Side-chain changes in a minibinder for a TetR-family regulator

The target was a TetR-family transcriptional regulator from Actinomycetes.

Target sequence: MPTTREDGRKPRLSRERVLAAAVEIADRDGIEALTIRALADHVGTKPMSIYHHVAGKEVLLDGMVDIVFSEIEKPPVELEWRDALRVRCRSAREVLARHQWSVPLLESRHHPGPELLAHHEAVLATLDRAGMPLPLVAHAYAVLDSFVYGFAMQEANLAVQSGEADAELAEEIAAAFDPGAYPMMTRFAMEHAMRPDFNFGDSFDYGLDLLLDGLARALREEGA

Starting minibinder sequence: KISLLDLLATKNMVEFKKEYNGLDFSKEDVHVDEDGDVVVSDKTKEIFKKFLKDMAEYAKENA

Computed backbone of the complex, before any changes:
């Protein structure tokens, strides 16, 4: 059955529409709510129609991750490599914050899609243009992605804590925490964590700059 | 991961942090003594214990 777009008519089911709906469900209700049945109900079709476009849940997840990568800006080719990677890494953080369900899935890819592959290619090309030998390219890619994905995971965990879970933790702390036994935690809480302008997220640019500066130093040492 | 500091970093605690004025950040009663030990004064312990109770009450009311 061919899929065609016609103005003024209800669009036919397509792989693109199935994946977009799956992302919508995951964004709204979390990844555990995403089933073939839930997806079929969401788009108003039978589960068998979903299978014509995606051959199973793992294929569905691979496609959803590829959509996430399609939203991440590639490093701009006109910028110096550090600025280009800063743009890409900041974009990745923002996109992952919108699709928090995706962060654990990035580590368990079964079949990388074309957007994921194109994104990785662009990052590798940026590092190569910087003059990095391949061993340094491998380190740079691993370190930058570990930082971005780890930061996104921590942000996701902090952003979605339920008020009930926070209330339980706060009561346990208030009942048991001894400031005299943990003077550095007491000091940090009083002098830094409670500041109105403190935001965990502010450490992203700080950490990214440290990494990029460190990579630039490592590159200079390779060129000696 | 530090439980108290992680709690204070959650989205749910943002408004509490903006409006809470029971801590005096300009009075630093946490210091390292001449033996290298970190010390918290009794006054600061009581201020901090009240802060923890106020934090818990805020979190419960806004759960």
């Amino acid at each position: 059955m061919p899929t065609t777009r016609e103005d003024g008519r209800k669009p036919r089911l397509s792989r693109e529409r199935v994946l977009a709906a799956a992302v919508e469900i995951a964004d709204r209700d979390g990844i555990e709510a995403l089933t073939i049945r839930a997806l079929a109900d969401h788009v108003g079709t039978k589960p068998m129609s979903i299978y014509h476009h995606v051959a199973g849940k793992e294929v569905l997840l691979d496609g959803m991750v590829d959509i996430v990568f399609s939203e991440i800006e590639k490093p701009p080719v006109e910028l110096e490599w550090r600025d280009a990677l800063r743009v890409r890494c900041r974009s990745a953080r923002e996109v992952l914050a919108r699709h928090q369900w995706s962060v654990p899935l990035l580590e368990s890819r079964h079949h990388p899609g074309p957007e994921l592959l194109a994104h990785h290619e662009a990052v590798l090309a940026t590092l190569d243009r910087a003059g990095m030998p391949l061993p340094l390219v491998a380190h740079a890619y691993a370190v930058l992605d570990s930082f971005v994905y780890g930061f996104a995971m921590q942000e996701a965990n902090l952003a979605v804590q339920s008020g009930e879970a926070d209330a339980e933790l706060a009561e346990e702390i208030a009942a048991a925490f001894d400031p005299g036994a943990y003077p550095m935690m007491t000091r940090f809480a009083m002098e830094h964590a409670m500041r109105p302008d403190f935001n965990f997220g502010d450490s992203f640019d700080y950490g990214l700059d440290l990494l990029l500066d460190g990579l630039a130093r490592a590159l200079r040492e390779e060129g000696a | 991961k530090i439980s108290l500091l992680d709690l204070l970093a959650t989205k749910n605690m943002v408004e509490f942090k903006k409006e809470y004025n029971g801590l005096d950040f300009s009075k630093e009663d946490v210091h390292v003594d001449e033996d290298g030990d970190v010390v918290v004064s009794d006054k600061t312990k009581e201020i901090f214990k009240k802060f923890l109770k106020d934090m818990a009450e805020y979190a419960k009311e806004n759960a």

All structures and outcomes described here are computed predictions, and none has been tested by experiment.

Against the target, F25Y made for an essentially unchanged binder in the prediction. Phe25, in a binder loop, rested against target Met190 and Glu191, and tyrosine did the same. The shared aromatic ring apparently did the work, while the added hydroxyl found no partner. The starting design remained the reference, the best design so far and the basis for the next candidate.

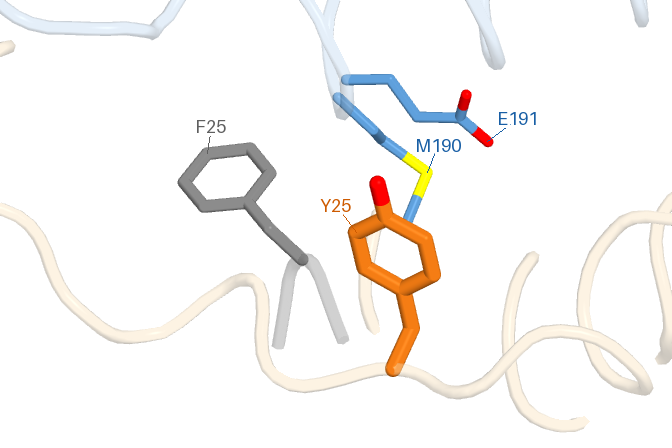
F25Y beside target Met190 and Glu191, with the old binder overlaid on the new pose, the old side chain gray, the new one orange and target residues blue. Dashes in these pictures mark polar contacts in a single prediction; only those that persist from model to model count as bonds in the text.

Predicted binding by the L23I+A59L candidate trailed that of the reference. The binder's loop residue Leu23 had lain against target Met190 and Met194, and Ala59, in its third helix, against target Ala167. The candidate could not be placed reliably on the target. Altered branching at 23 or extra bulk at 59 may have spoiled a close fit.

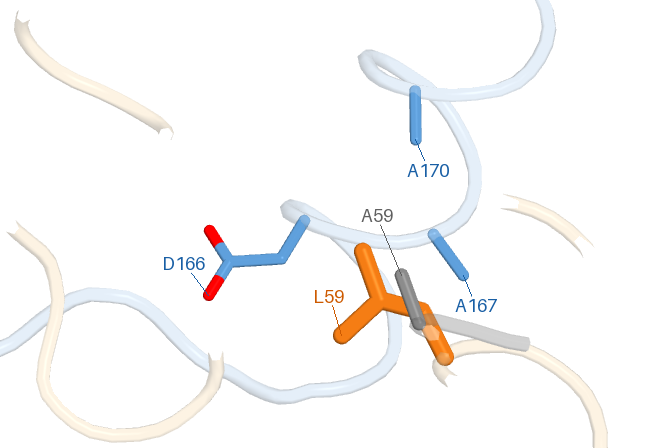
A59L near target Asp166, Ala167 and Ala170.

The K1L+L52S candidate was predicted to perform far worse than the reference. Binder Lys1 had made no lasting contact, whereas Leu52, in the third helix, had met target Ile173, Ala174 and Phe177. Small, polar serine is a poor match for such a hydrophobic patch and was the likelier cause, although the mutations were not separated and the new pose was uncertain.

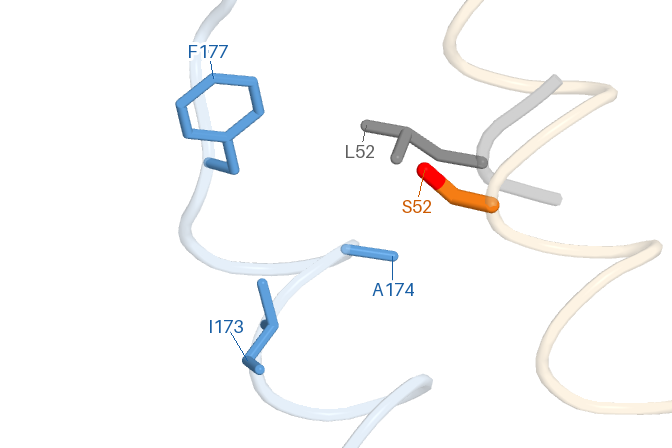
L52S with target Ile173, Ala174 and Phe177.

With K17R+V30E present, the binder's modelled hold on the target stayed about level, and the reference was kept. Lys17, in the second helix, had touched target Met194 and hydrogen-bonded to the backbone of Ala193. Arginine kept the methionine contact but reached target Phe198 and bonded to that backbone instead. On the first strand, Val30 had met target Arg187; glutamate sat near the like-charged target Glu191, and binder Val38 lost contact with target Pro183 and Met184. Gains and losses may have cancelled.

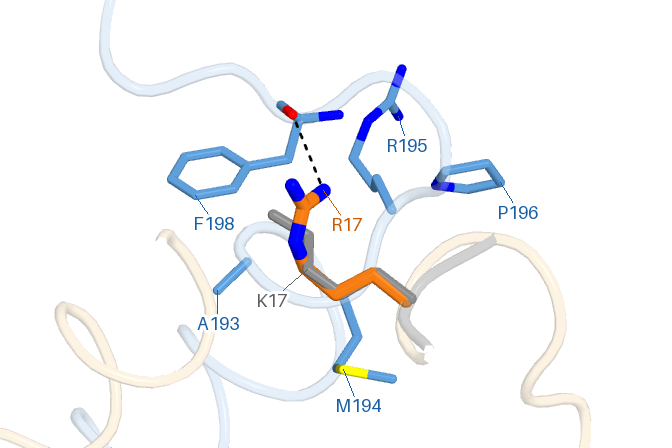
K17R among target Ala193, Met194, Arg195, Pro196 and Phe198.

When K49N+K60N was introduced, predicted binding weakened. Both lysines belonged to the binder's third helix, where Lys49 leaned on target Pro179 and Lys60 only grazed target Ala167. Asparagine is shorter, uncharged and less inclined to form helix. Any of these differences could have mattered, and no dependable pose emerged to distinguish them.

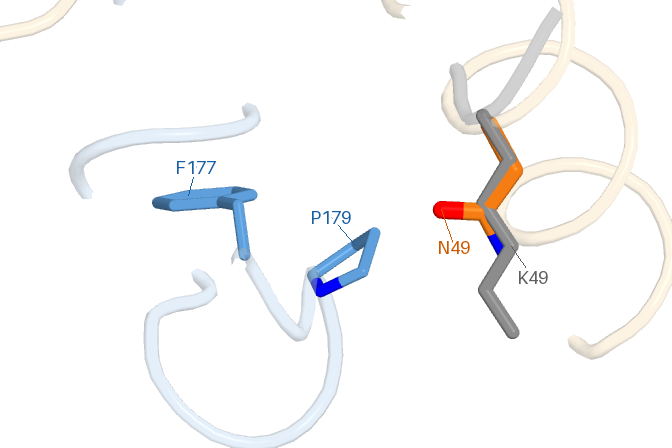
K49N beside target Phe177 and Pro179.

Against the target, T44A made for a better predicted binder and became the new reference. This third-helix position touched target Met190 both before and after. Elsewhere, binder Leu8 shifted from target Met194 to Ala193, Val30 gained contact with target Glu191, and Lys45 reached target Pro179. Alanine favors helices and presents no hydroxyl to the nonpolar methionine, so it may have let the binder settle more comfortably.

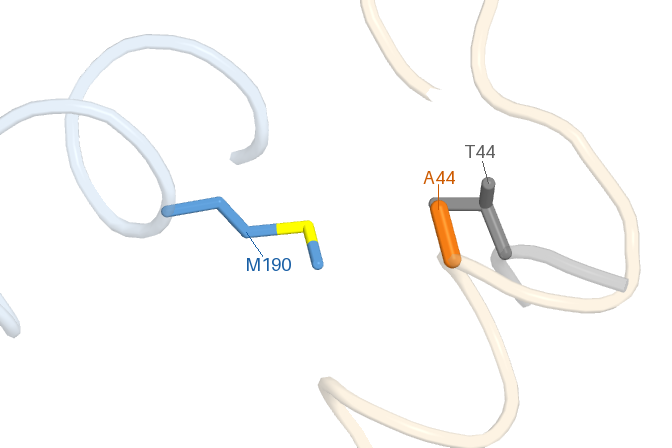
T44A next to target Met190.

Computed binding by the N12H+F25Y candidate surpassed that of the reference. In the second helix, Asn12 had only brushed target Gly163 and Asp166; histidine lay against target Ser162 and Gly163 and hydrogen-bonded to Asp166. Tyr25 kept the phenylalanine's contact with target Met190 and added hydrogen bonds to its backbone and to target Glu191 and Arg195. Binder Thr10 also gained contact with target Asp166. Since F25Y alone had been neutral in the starting design, either histidine supplied the gain or tyrosine benefited from its changed surroundings. Both mutations joined T44A in the reference.

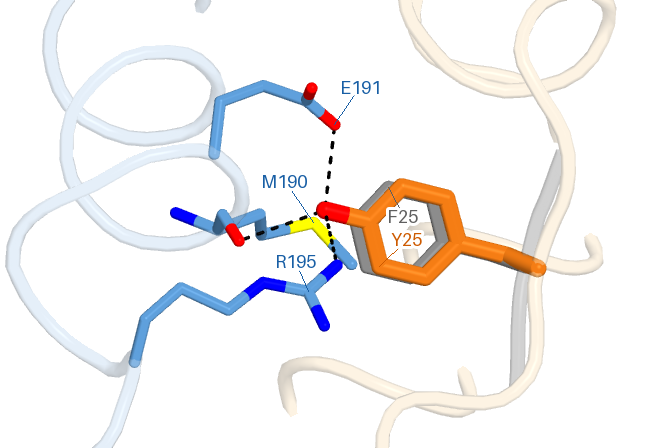
F25Y with target Met190, Glu191 and Arg195.

The L23W candidate performed worse than the reference in the prediction. Binder Leu23 had by now rested on target Met194 and Arg195. Tryptophan met target Met190 and Met194 instead, and the nearby binder Tyr25 lost its hydrogen bond to target Arg195. The large indole found hydrophobic partners, but seemingly at the expense of the loop's polar contacts.

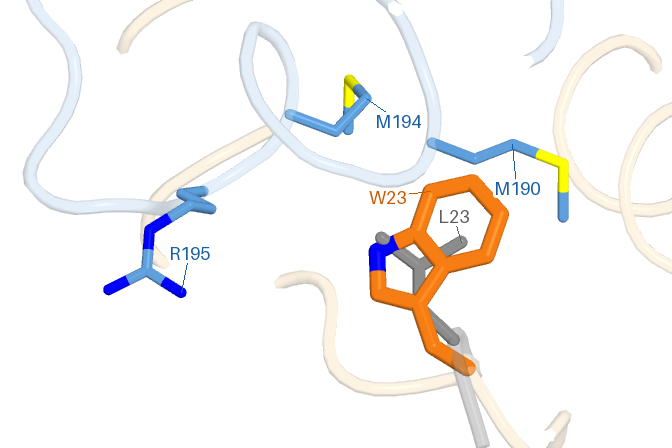
L23W beside target Met190, Met194 and Arg195.

With F48H+M55E present, the binder's predicted hold loosened greatly. Phe48 had projected from the third helix into a largely nonpolar site formed by target Phe177, Pro179, Thr186, Met190 and Met194, while binder Met55 covered target Ala170. No trustworthy pose was obtained. Both mutations put polar groups where shedding water would probably earn little in return, so either could have done the damage.

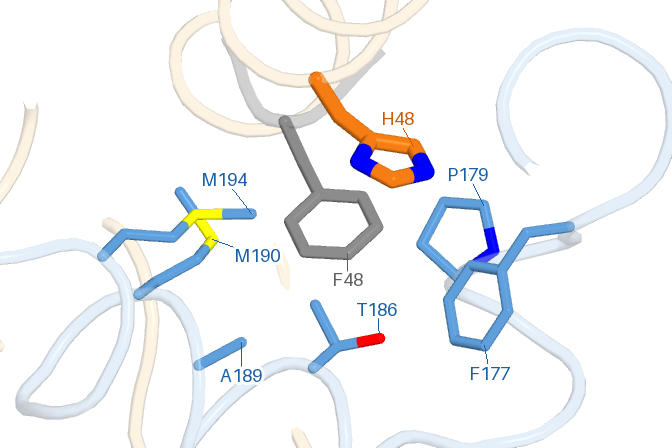
F48H overlaid on the earlier design's pose, among target Phe177, Pro179, Thr186, Ala189, Met190 and Met194.

When V30L was introduced, modelled binding weakened. Leucine touched the same target residues as valine, Arg187, Met190 and Glu191, but contacts shifted elsewhere. Among the losses were the bond from binder Tyr25 to the target Met190 backbone and the contact of Leu8 with target Ala193; among the gains was a bond from binder His12 to the target Gln161 backbone. This mixed exchange did not clearly explain the decline.

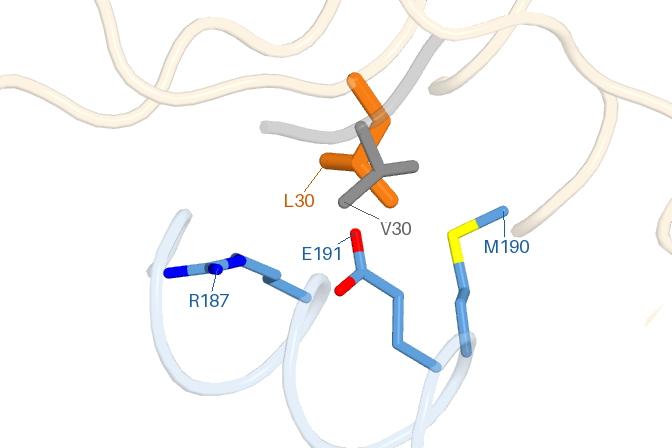
V30L with target Arg187, Met190 and Glu191.

Against the target, K17W+L52N made for a far worse predicted binder, whose placement was unresolved. Tryptophan removed the flexible, charged side chain that had bonded to the target Ala193 backbone, and asparagine put an amide where leucine had met target Ile173 and Ala174. The result echoed the earlier polar replacement of binder Leu52, though again a second mutation clouded the cause.

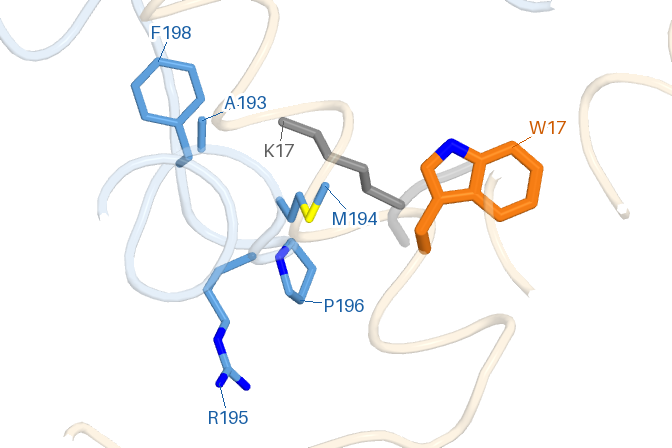
K17W overlaid on the earlier design's pose, near target Ala193, Met194, Arg195 and Phe198.

Predicted binding by the I2Q candidate fell behind that of the reference. Ile2, in the binder's N-terminal loop, had nestled against target Gln161 and Leu169. Glutamine made no persistent contact, and binder Thr10 lost its packing against target Gln161 and Asp166. The aliphatic side chain had probably helped to pin down this end of the binder.

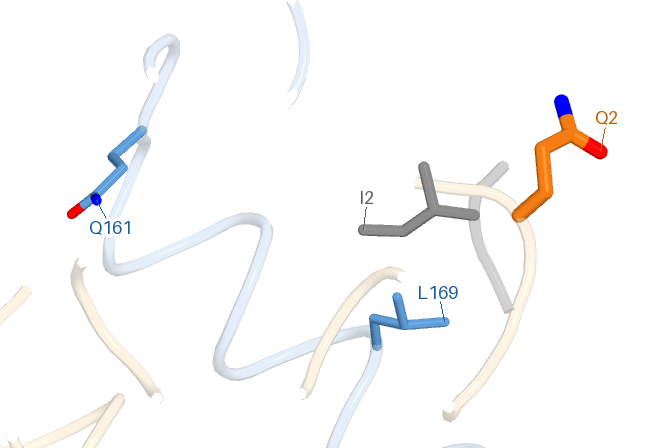
I2Q near target Gln161 and Leu169.

The K17D candidate was computed to perform far worse than the reference. Binder Lys17 had lain along target Met194 and donated a hydrogen bond to the Ala193 backbone at the end of a target helix, where exposed carbonyls favor positive charge. The new pose was unreliable, but aspartate is short, negative and unable to donate that bond. This would also explain why arginine, another long cationic donor, had been tolerated.

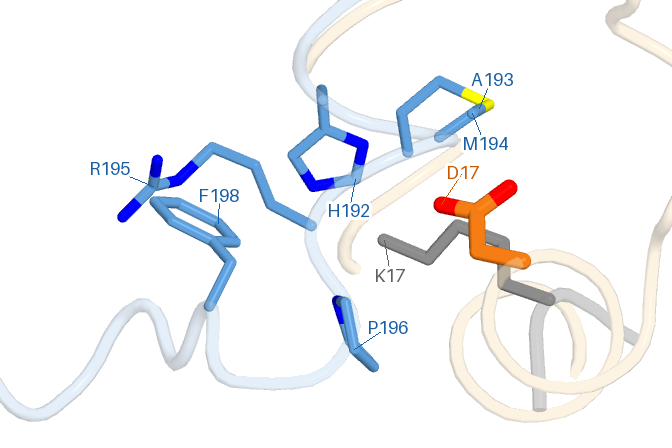
K17D with target His192, Ala193, Met194 and Arg195.

With K1F+I2F present, the binder's modelled grip slackened. In the reference, Lys1 formed a salt bridge with target Glu172, and Ile2 touched target Gln161 and Leu169. Neither phenylalanine found a stable partner. Binder Thr10 also lost packing against target Asp166, as did His12 against target Ser162 and Gly163. Added hydrophobic area was apparently no substitute for matching charge and shape.

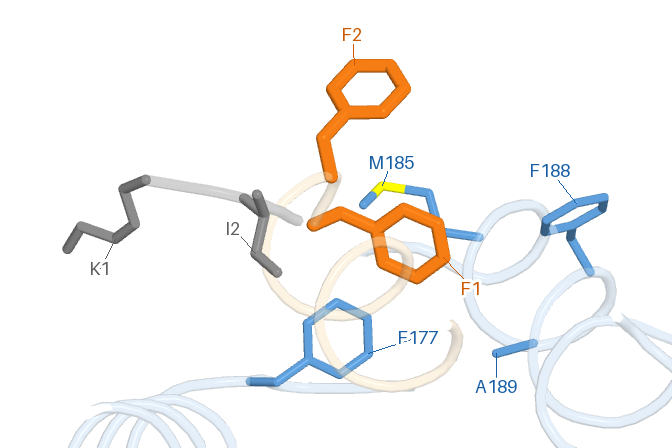
K1F+I2F with target Phe177, Met185, Phe188 and Ala189, the old binder overlaid on the new pose.

When L7V was introduced, predicted binding declined. From the binder's first helix, Leu7 had spanned target Asp166, Leu169 and Ala170, whereas valine met Leu169 and Ile173. Binder Thr10, His12 and Leu23 lost contact with target Gln161, Ser162 and Arg195, respectively. Valine's shorter reach and lower helix preference may have disturbed the seating of the whole binder.

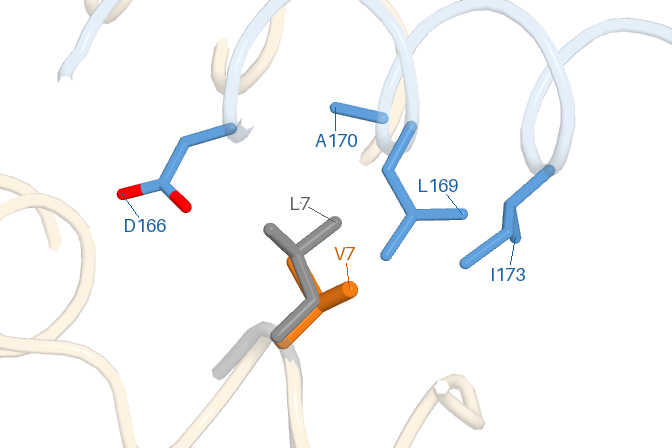
L7V among target Asp166, Leu169, Ala170 and Ile173.

Against the target, V38Y+A63N made for a poorer binder in the prediction. On the second strand, Tyr38 kept valine's contacts with target Pro183 and Met184 but lost Arg187. At the binder's C-terminus, Asn63 kept target Gly163 but lost Glu164. Although binder Val30 and Val40 found new neighbors, Tyr25 gave up its hydrogen bonds to target Arg195 and the Met190 backbone. The bulkier strand residue may have displaced that loop, but it was not tested alone.

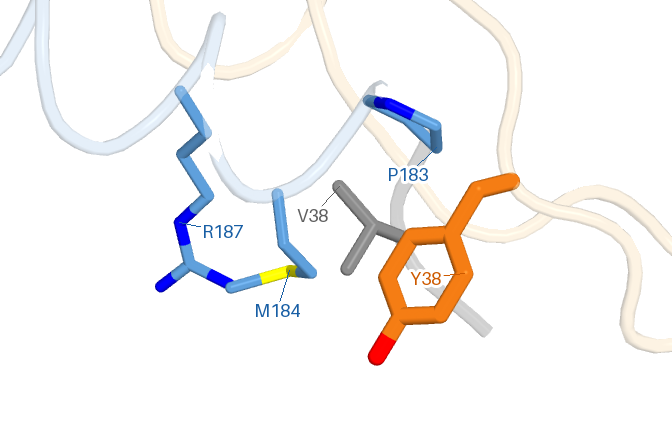
V38Y beside target Pro183, Met184 and Arg187.

Modelled binding by the M55V candidate trailed that of the reference. Met55 had extended from the third helix to cover target Ala170, which valine scarcely reached. An alanine protrudes so little that the binder probably has to supply the length, and a β-branched residue may also have suited the helix less well.

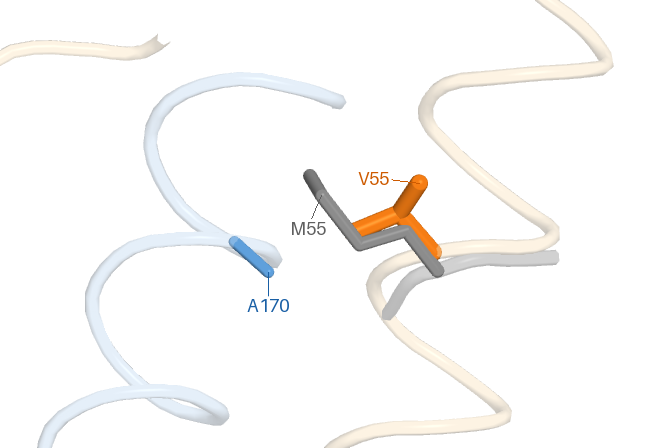
M55V opposite target Ala170.

The M55F+K60R candidate was predicted to perform far better than the reference, and both mutations were kept. Phe55 retained contact with target Ala170 and extended to Asp166. Lys60 had formed a salt bridge with target Glu171; arginine bridged both Glu164 and Glu171 and lay against target Ala167. Binder Leu8, Lys17 and Leu52 gained contacts, while Ala56 and Ala63 gave some up. A broad ring and a guanidinium group plausibly suited this alanine-rich, acidic target helix, though their separate shares were unknown.

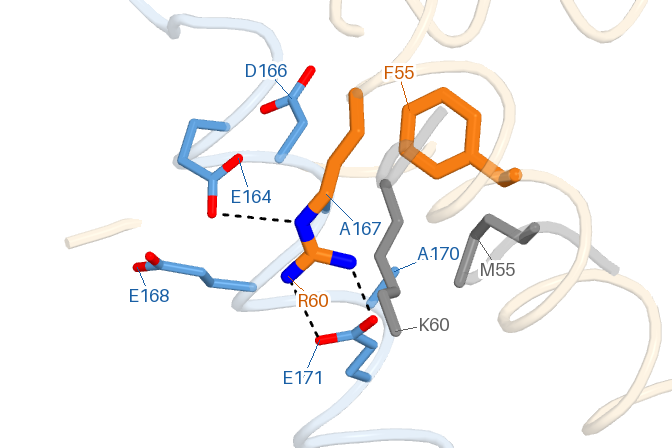
M55F+K60R along target Glu164, Asp166, Ala167, Ala170 and Glu171.

The best design overall thus carried N12H+F25Y+T44A+M55F+K60R. It was predicted to bind far better than the start, with a confidently modelled interface.

Final sequence: KISLLDLLATKHMVEFKKEYNGLDYSKEDVHVDEDGDVVVSDKAKEIFKKFLKDFAEYARENA

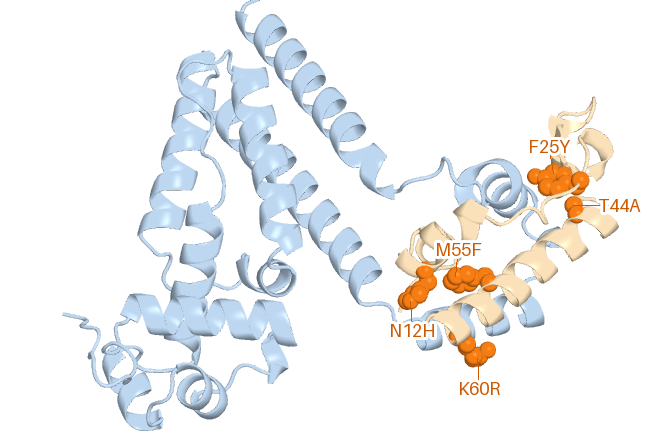
The whole final complex, with the target pale blue, the binder pale orange and side chains that differ from the start as orange spheres.

For this target, the predictions favored a hydrophobic center with polar and charged contacts around it. At the center, binder Phe48 faced target Phe177, Pro179, Met190 and Met194, while Leu7 and Leu52 covered the stretch from target Leu169 to Ala174. Alanine was preferred to threonine at binder position 44, and isoleucine to glutamine at 2. Position 55 called for a nonpolar side chain long enough to cover target Ala170, with phenylalanine in the best design.

Around that center, the predictions favored a long, positive hydrogen-bond donor at binder position 17, facing the target backbone near Ala193. They also favored His12 by target Asp166 together with Tyr25 by target Glu191 and Arg195, and, in company with Phe55, Arg60 between target Glu164 and Glu171.

The largest predicted losses came with aspartate at binder position 17 and with paired mutations that put polar residues at 48, 52 or 55. Shortening 7 or 55 to valine was also unfavorable, as were tryptophan at 23, leucine at 30, and the candidates bearing aromatic rings at 1 and 2 or at 38. Added bulk appeared useful only where it reached more of the target while leaving the neighboring hydrogen bonds intact.